The starting design was a 121-residue nanobody modelled against an ABM domain-containing protein. Residues are numbered sequentially along each chain, not by an antibody scheme.

Target: MAETLEITTLRPAAGRTAKDFVEANADINAYLQRQPGFLWRRIVGTNDGRIIDIVAYDSLPHARAGAAGITGEMADSPVHATIDHDSVDWQITTALQYRM

Starting nanobody: QVQLQESGGGLVQPGGSLRLSCAASGRISSNAPMSWFRQAPGKEREFVAVAVGDDGATFYADSVQGRFTVSRDDAKNTVYLQMNSLKPEDTAVYYCAISKTPYGYGSYKYWGQGTQVTVSA

Computed backbone of the complex, before any changes:
Amino acid sequence: MAETLEITTLRPAAGRTAKDFVEANADINAYLQRQPGFLWRRIVGTNDGRIIDIVAYDSLPHARAGAAGITGEMADSPVHATIDHDSVDWQITTALQYRM
Amino acid sequence: QVQLQESGGGLVQPGGSLRLSCAASGRISSNAPMSWFRQAPGKEREFVAVAVGDDGATFYADSVQGRFTVSRDDAKNTVYLQMNSLKPEDTAVYYCAISKTPYGYGSYKYWGQGTQVTVSA
Repeated sequence: MAETLEITTLRPAAGRTAKDFVEANADINAYLQRQPGFLWRRIVGTNDGRIIDIVAYDSLPHARAGAAGITGEMADSPVHATIDHDSVDWQITTALQYRM
Repeated sequence: QVQLQESGGGLVQPGGSLRLSCAASGRISSNAPMSWFRQAPGKEREFVAVAVGDDGATFYADSVQGRFTVSRDDAKNTVYLQMNSLKPEDTAVYYCAISKTPYGYGSYKYWGQGTQVTVSA
């Protein structure tokens, strides 16, 4: 019932922009569309230049399966070059409240 | 800080089986990807398998698909690699590693010292 949100906060790599990150995600978007339980994705920018990437799944097992494929299948994605990897904070979260 | 220690390597004949273990000390998120890599002499380190959580979310390199199984026991803070139908080309030092993120964004932060697997006729 409640969505499982995978939330990643990051900064673009030196010399790169949030637009570069979004453009480099074409293969990840296609990959996500194929994943069981994928619901939606939002990539947003903060006032201080961070990117927040939110991926929603219908369950924790599906979110974990999505992450496993990102780690393996998508290891060569061009998205990696756009990220300051030392800046990354990644969590799979638990819904404490859901209101529509 | 997380420290990783692999065990279970050894010498085995082609077609044999081995089970590797990687015990972690320190706090690890149950969702953090735990991976196996291997490095053969004169070759670059290559991805073997990953587990995210302990509920069967896994992914395997094509070269080991169907022969190797990765699993986790989060209560013991341990990841396993069951290797069946071993071939000489599986000969390598096997390393476990923990990643900060599944998106392939980061480097693996914590690595074990490795355990040798030798498959020889």

Every structure here, like every gain, loss or neutral effect, was computed rather than measured.

The nanobody's CDR2 lay along a helical stretch of the target. Its Val50, Val52, Ala57 and Phe59 covered a surface running from target Arg64 to Glu73, and its Asp55 formed a salt bridge with Arg64. In CDR1, Asn31 hydrogen-bonded to that arginine and rested against the target's strand residues Trp90 and Ile92. CDR3 spanned helix and strand, with Thr101, Pro102 and Tyr103 meeting target Ala67, Ile70, Thr71, Val88 and Trp90. This design was the first incumbent, the running best on which each mutant was built and against which it was judged.

## Mutant 1: V52G and Y108F

With V52G in CDR2 and Y108F in CDR3, the modelled interaction got weaker. Val52 had packed against target Arg64, Ala67 and Ala68, whereas glycine, lacking a side chain, held no contact. Position 108 lost its faint touch on target Thr71. The nanobody shifted, gaining framework contacts around target Glu73 to Asp76 but losing Asn31's hold. Emptying position 52 was the likelier cause, though it was not tested alone.

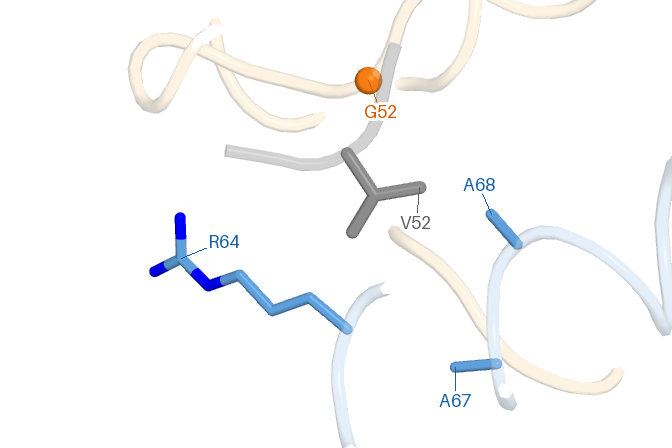
V52G beside target Arg64, Ala67 and Ala68, with the old side chain gray, the new one orange and target residues blue. The close-ups each come from a single predicted structure, whose polar contacts are dashed; the text follows the consensus of the predictions, so the two can differ.

## Mutant 2: V50L and A57P

The CDR2 pair V50L and A57P brought a large predicted loss, leaving no reliable pose. Val50 had sat against target Ala68 and Thr71, and Ala57 against Arg64 and Ala65. Leucine reaches further than valine and proline constrains the backbone, so either could have spoiled a close fit to the helix.

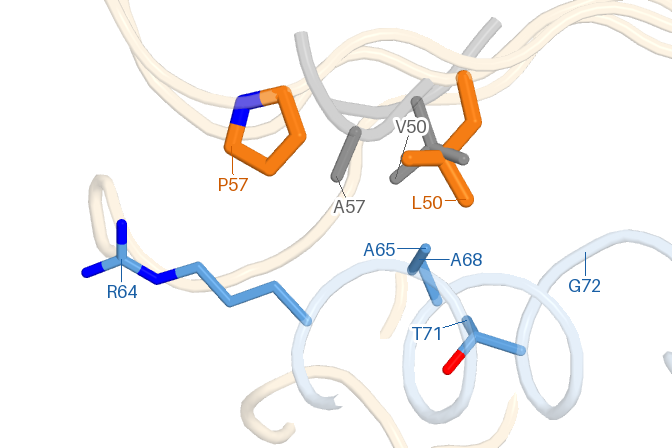
A57P and V50L with target Arg64, Ala65, Ala68, Thr71 and Gly72.

## Mutant 3: V52I and G106S

V52I with G106S left predicted binding essentially unchanged. Ile52 kept valine's contacts with target Arg64, Ala67 and Ala68, suggesting room for a slightly larger branched hydrophobe. Ser106 in CDR3 only grazed target His85. Elsewhere, gains included a hydrogen bond from Ser30 to target Arg64, while Gly104 lost its backbone bond to target His80. The incumbent stayed.

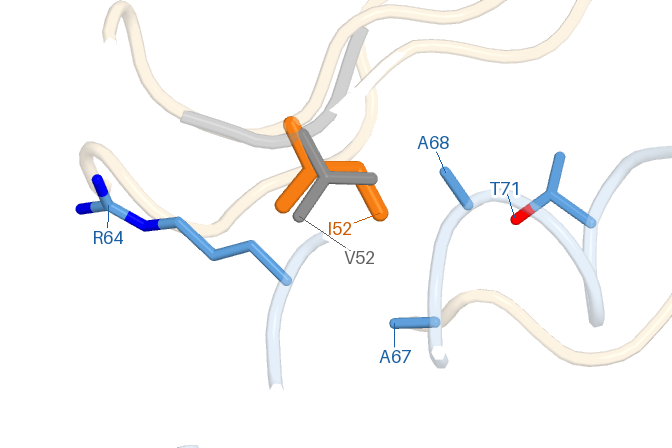
V52I with target Arg64, Ala67, Ala68 and Thr71.

## Mutant 4: S30H and T101I

The mutant carrying S30H and T101I badly underperformed in silico and could not be placed with confidence. Ser30 had brushed target Arg64, and Thr101 had packed on Val88 and Trp90. Isoleucine might seem suited to those hydrophobic partners, but it adds bulk and removes a hydroxyl. Histidine could equally have crowded the arginine.

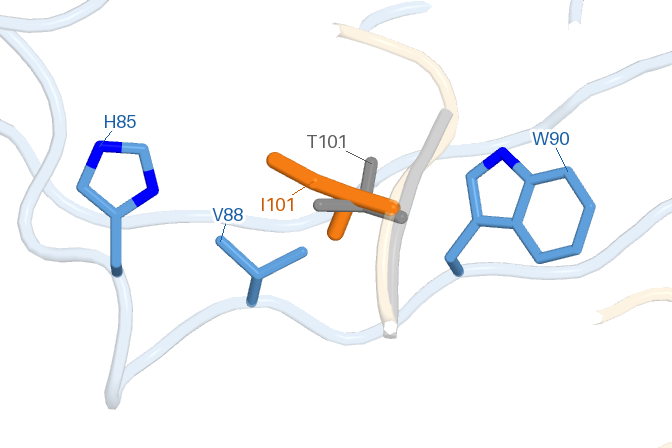
T101I with target His85, Val88 and Trp90.

## Mutant 5: V50L and P102N

Predicted binding was sharply reduced by V50L with P102N, and no dependable pose emerged. Pro102 had nestled against target Ala67 and Trp90, its backbone hydrogen-bonded to Thr71. Asparagine would replace a rigid, nonpolar ring with a flexible, polar group, although Leu50 may also have been responsible.

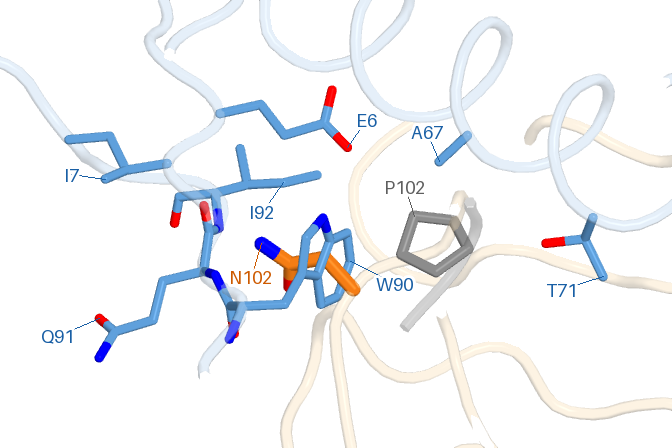
P102N, laid onto the earlier design's pose, with target residues including Ala67, Thr71 and Trp90.

## Mutant 6: S99A

S99A in CDR3 was about neutral in silico. Neither serine nor alanine made steady contact with the target, and the loss of Pro102's backbone bond to target Thr71 carried no evident cost. The mutation was not retained.

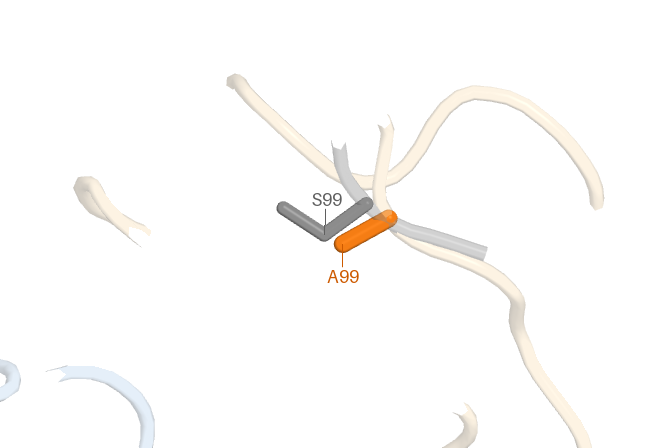
S99A, with no target residue near enough to draw.

## Mutant 7: G53S and P102Y

Combining G53S and P102Y made the modelled interaction far weaker, with no convincing placement. Gly53 in CDR2 had lain just within reach of target Arg64, and serine may have restricted the loop there. Tyrosine may also have been too large for proline's niche between target Ala67 and Trp90.

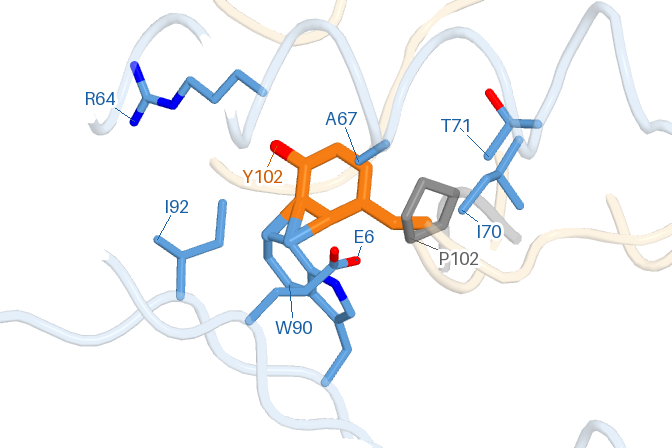
P102Y with target residues including Ala67, Ile70, Thr71 and Trp90.

## Mutant 8: A57I and G104N

A steep predicted loss followed A57I and G104N, and the pose became uncertain. Both enlarged small interface residues: Ala57 against target Arg64 and Ala65, and Gly104, whose backbone bonded to target His80. Glycine permits backbone shapes that most residues resist, but this pair could not separate loop strain from crowding.

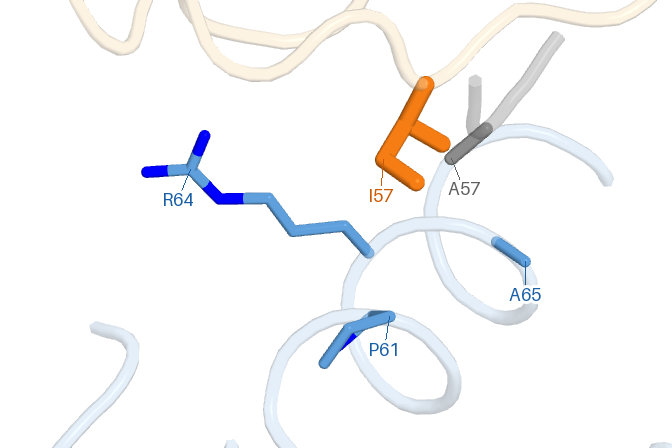
A57I with target Pro61, Arg64 and Ala65.

## Mutant 9: S29D and Y105Q

S29D in CDR1 and Y105Q in CDR3 improved predicted binding. Neither position held a steady target contact before or after, and Asp55 lost its packing on target Pro61, so the contacts did not explain the gain. Both mutations passed into the new incumbent.

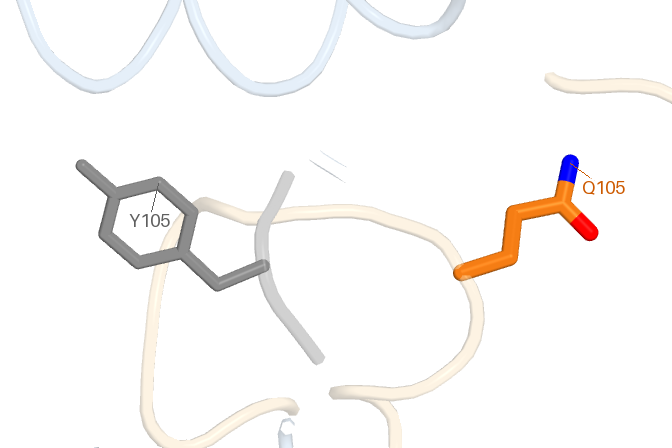
Y105Q, with the old binder laid onto the new pose and no target residue near enough to draw.

## Mutant 10: V52D and F59V

With V52D and F59V, predicted binding fell steeply and no trustworthy pose remained. Aspartate might have paired with target Arg64, but it also put a charge where valine had covered Ala67 and Ala68. Val59 probably could not span target Ala68, Gly72 and Glu73 as the phenyl ring had.

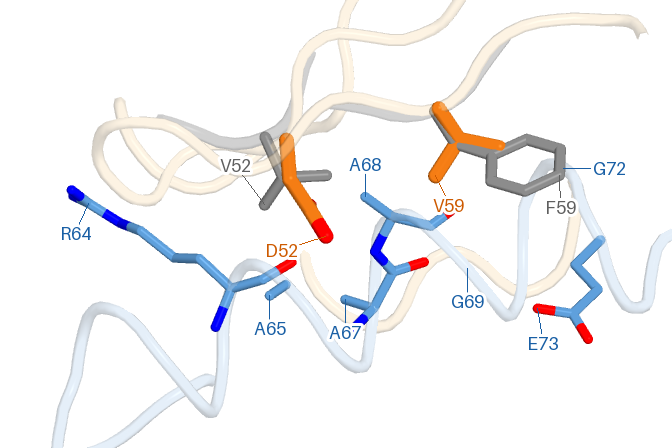
F59V and V52D, laid onto the earlier design's pose, with target residues including Arg64, Ala68, Gly72 and Glu73.

## Mutant 11: T101N

T101N outperformed the incumbent in silico and replaced it. Asn101 packed on target Val88 and Trp90 just as threonine had, and the differences appeared in its neighbors. Pro102 now packed on target Thr71, and Tyr103 hydrogen-bonded to the strand residue Thr8. Asparagine, which is common in turns, may have helped CDR3 settle against the target.

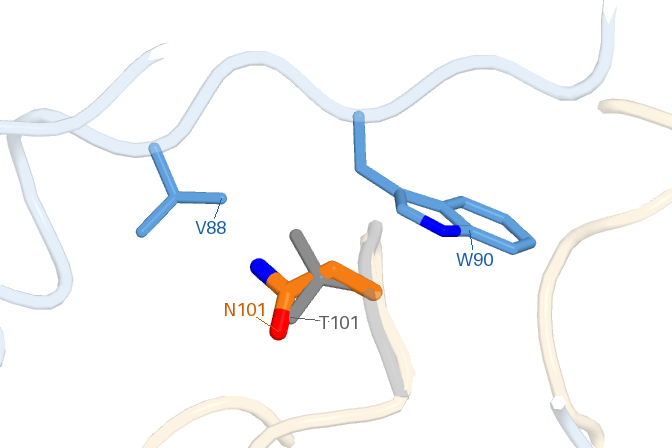
T101N with target Val88 and Trp90.

## Mutant 12: Q105R and G106E

The adjacent mutations Q105R and G106E yielded a predicted gain. Arg105, like glutamine, had no steady partner, but Glu106 packed on target His85, which glycine had not reached. That contact was a plausible contributor, though the two effects were not separated. Both were carried forward.

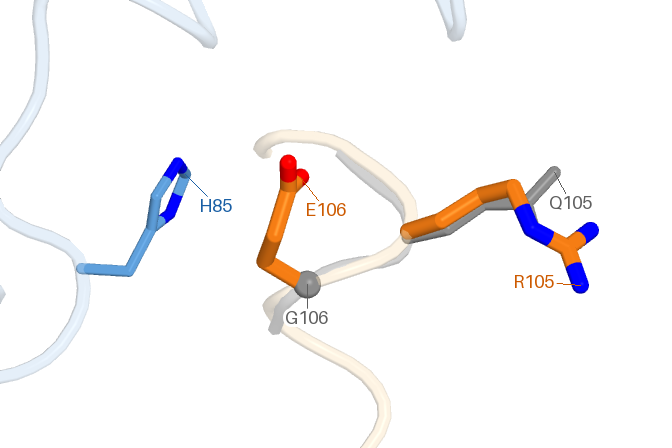
G106E and Q105R with target His85.

## Mutant 13: P102L and Y108S

The modelled interaction became much weaker with P102L and Y108S. Leu102 still met target Ala67, Ile70 and Trp90, but both mutated positions lost touch with Thr71. Tyr103 gave up its contacts with target Thr8 and Trp90, and Glu106 left His85. These spreading losses suggested that proline, perhaps with Tyr108, had held CDR3 in shape.

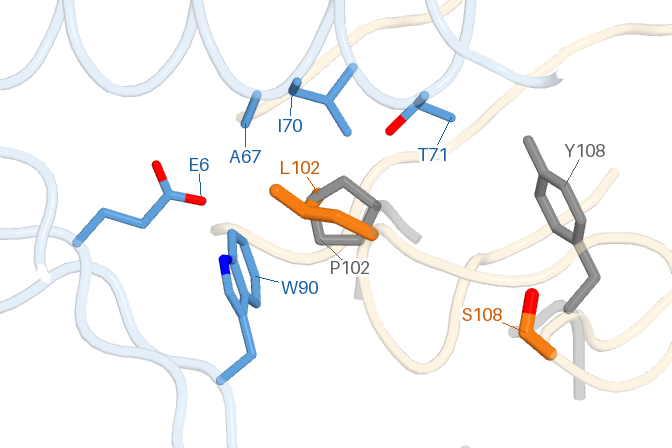
P102L and Y108S with target Glu6, Ala67, Ile70, Thr71 and Trp90.

## Mutant 14: F59L and G104H

F59L with G104H greatly reduced predicted binding, leaving the pose unresolved. Leucine kept position 59 hydrophobic but lacked the flat ring that had lain across target Gly72. Histidine added bulk where Gly104 had skimmed target Ala75 and His80. Either could have been the cause.

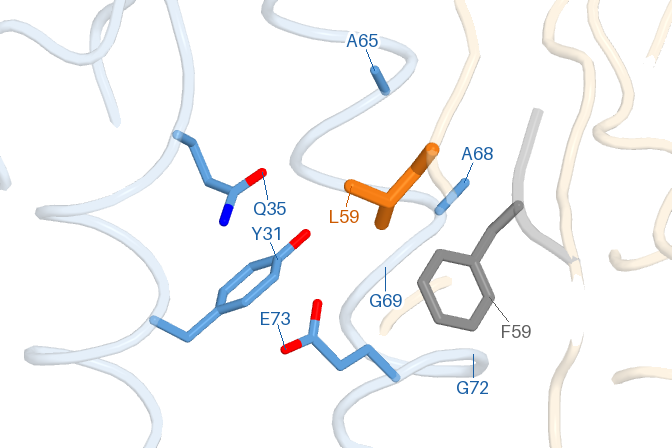
F59L with target residues including Ala68, Gly69, Gly72 and Glu73.

## Mutant 15: N31D and A57W

N31D and A57W underperformed by a wide margin in silico, yielding no credible pose. Asn31 had bonded to target Arg64 while packing on Trp90 and Ile92, nonpolar neighbors that may suit a charge poorly. Tryptophan, meanwhile, was probably too bulky for alanine's place against the helix.

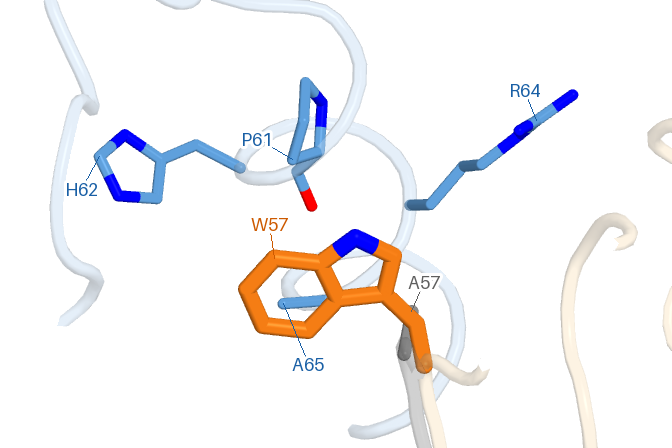
A57W with target Pro61, His62, Arg64 and Ala65.

## Mutant 16: V50A and G104N

Pairing V50A with G104N produced a heavy predicted loss and no secure placement. Alanine would cover less of target Ala68 and Thr71 than valine had, while asparagine again put a side chain near target His80. Neither position had been varied alone, so the cause remained open.

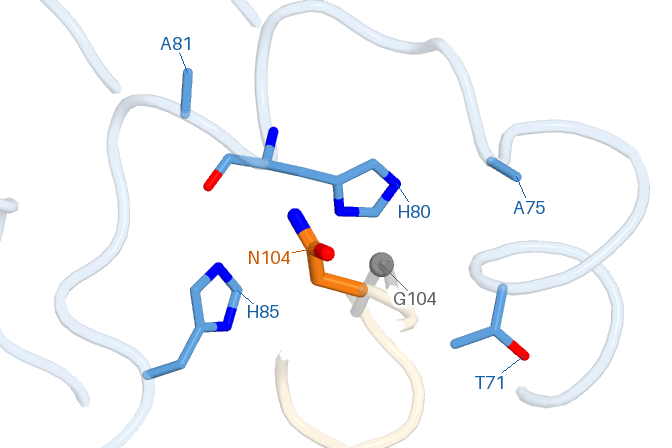
G104N with target Thr71, Ala75, His80, Ala81 and His85.

## Mutant 17: A57I

On its own, A57I strongly reduced predicted binding. Ile57 kept alanine's contacts with target Arg64 and Ala65 and even added Pro61, but Val52 lost target Ala67 and Pro102 lost Thr71. The larger side chain apparently propped the nanobody away from the helix, which could also account for mutants 8 and 15. An extra local contact did not ensure a better overall fit.

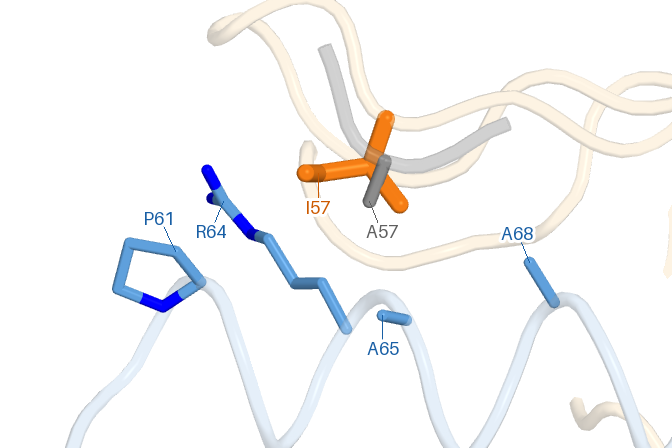
A57I with target Pro61, Arg64, Ala65 and Ala68.

## Mutant 18: D55E and S99A

The modelled interaction got stronger with D55E and S99A, and both were kept. Glu55 made no steady contact, giving up aspartate's salt bridge to target Arg64, and Ala99 still had no partner. Lys100, however, gained a hydrogen bond to the backbone of target His85. S99A had been neutral earlier, but in a different background, so the gain could not be assigned to D55E alone.

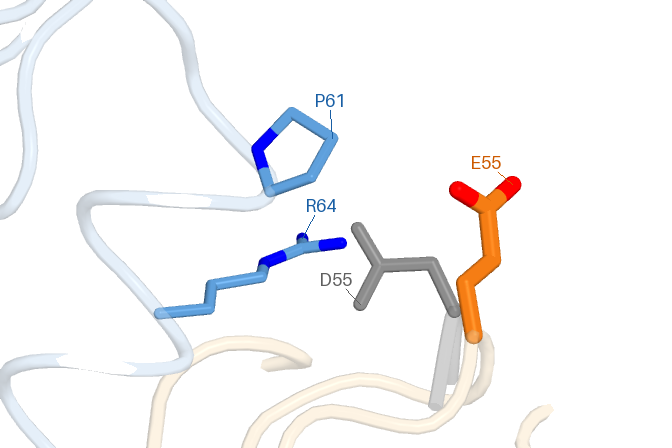
D55E with target Pro61 and Arg64.

## The final design

Mutant 18 was the overall best, far outperforming the start in silico with a confidently modelled interface. It carried S29D, D55E, S99A, T101N, Y105R and G106E.

Final nanobody: QVQLQESGGGLVQPGGSLRLSCAASGRIDSNAPMSWFRQAPGKEREFVAVAVGDEGATFYADSVQGRFTVSRDDAKNTVYLQMNSLKPEDTAVYYCAIAKNPYGRESYKYWGQGTQVTVSA

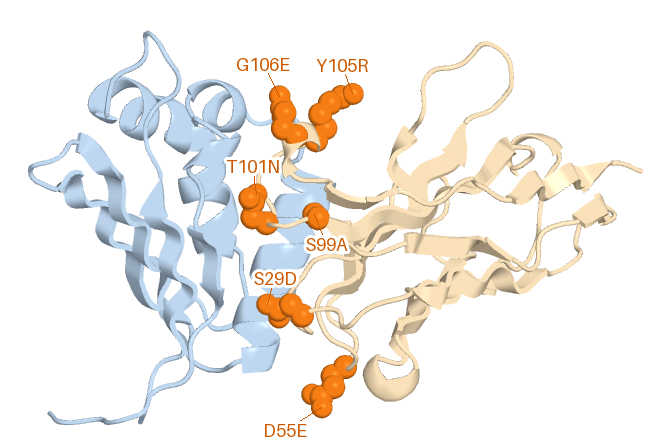
The final complex, with the target pale blue, the nanobody pale orange and side chains that differ from the start as orange spheres.

Against the target helix from Arg64 to Glu73, the predictions favored a close, largely nonpolar fit: valine at binder position 50, valine or isoleucine at 52, a small alanine at 57 and aromatic Phe59. Target Arg64 took hydrogen bonds from neutral Ser30 and Asn31, and the salt bridge from position 55 appeared dispensable.

Around target Trp90, they favored Asn31 and Pro33 from CDR1, together with a CDR3 run of polar Asn101, rigid Pro102, aromatic Tyr103 reaching target Thr8, and Gly104. Lys100 and Glu106 extended the interface to target His85.

The predictions argued most directly against bulk at position 57. They also disfavored replacing Pro102, Gly104, Phe59 or Val50, and emptying or charging position 52, although that evidence came from paired mutations. The predicted gains came from keeping this core intact while adjusting position 101 and the residues around the rim.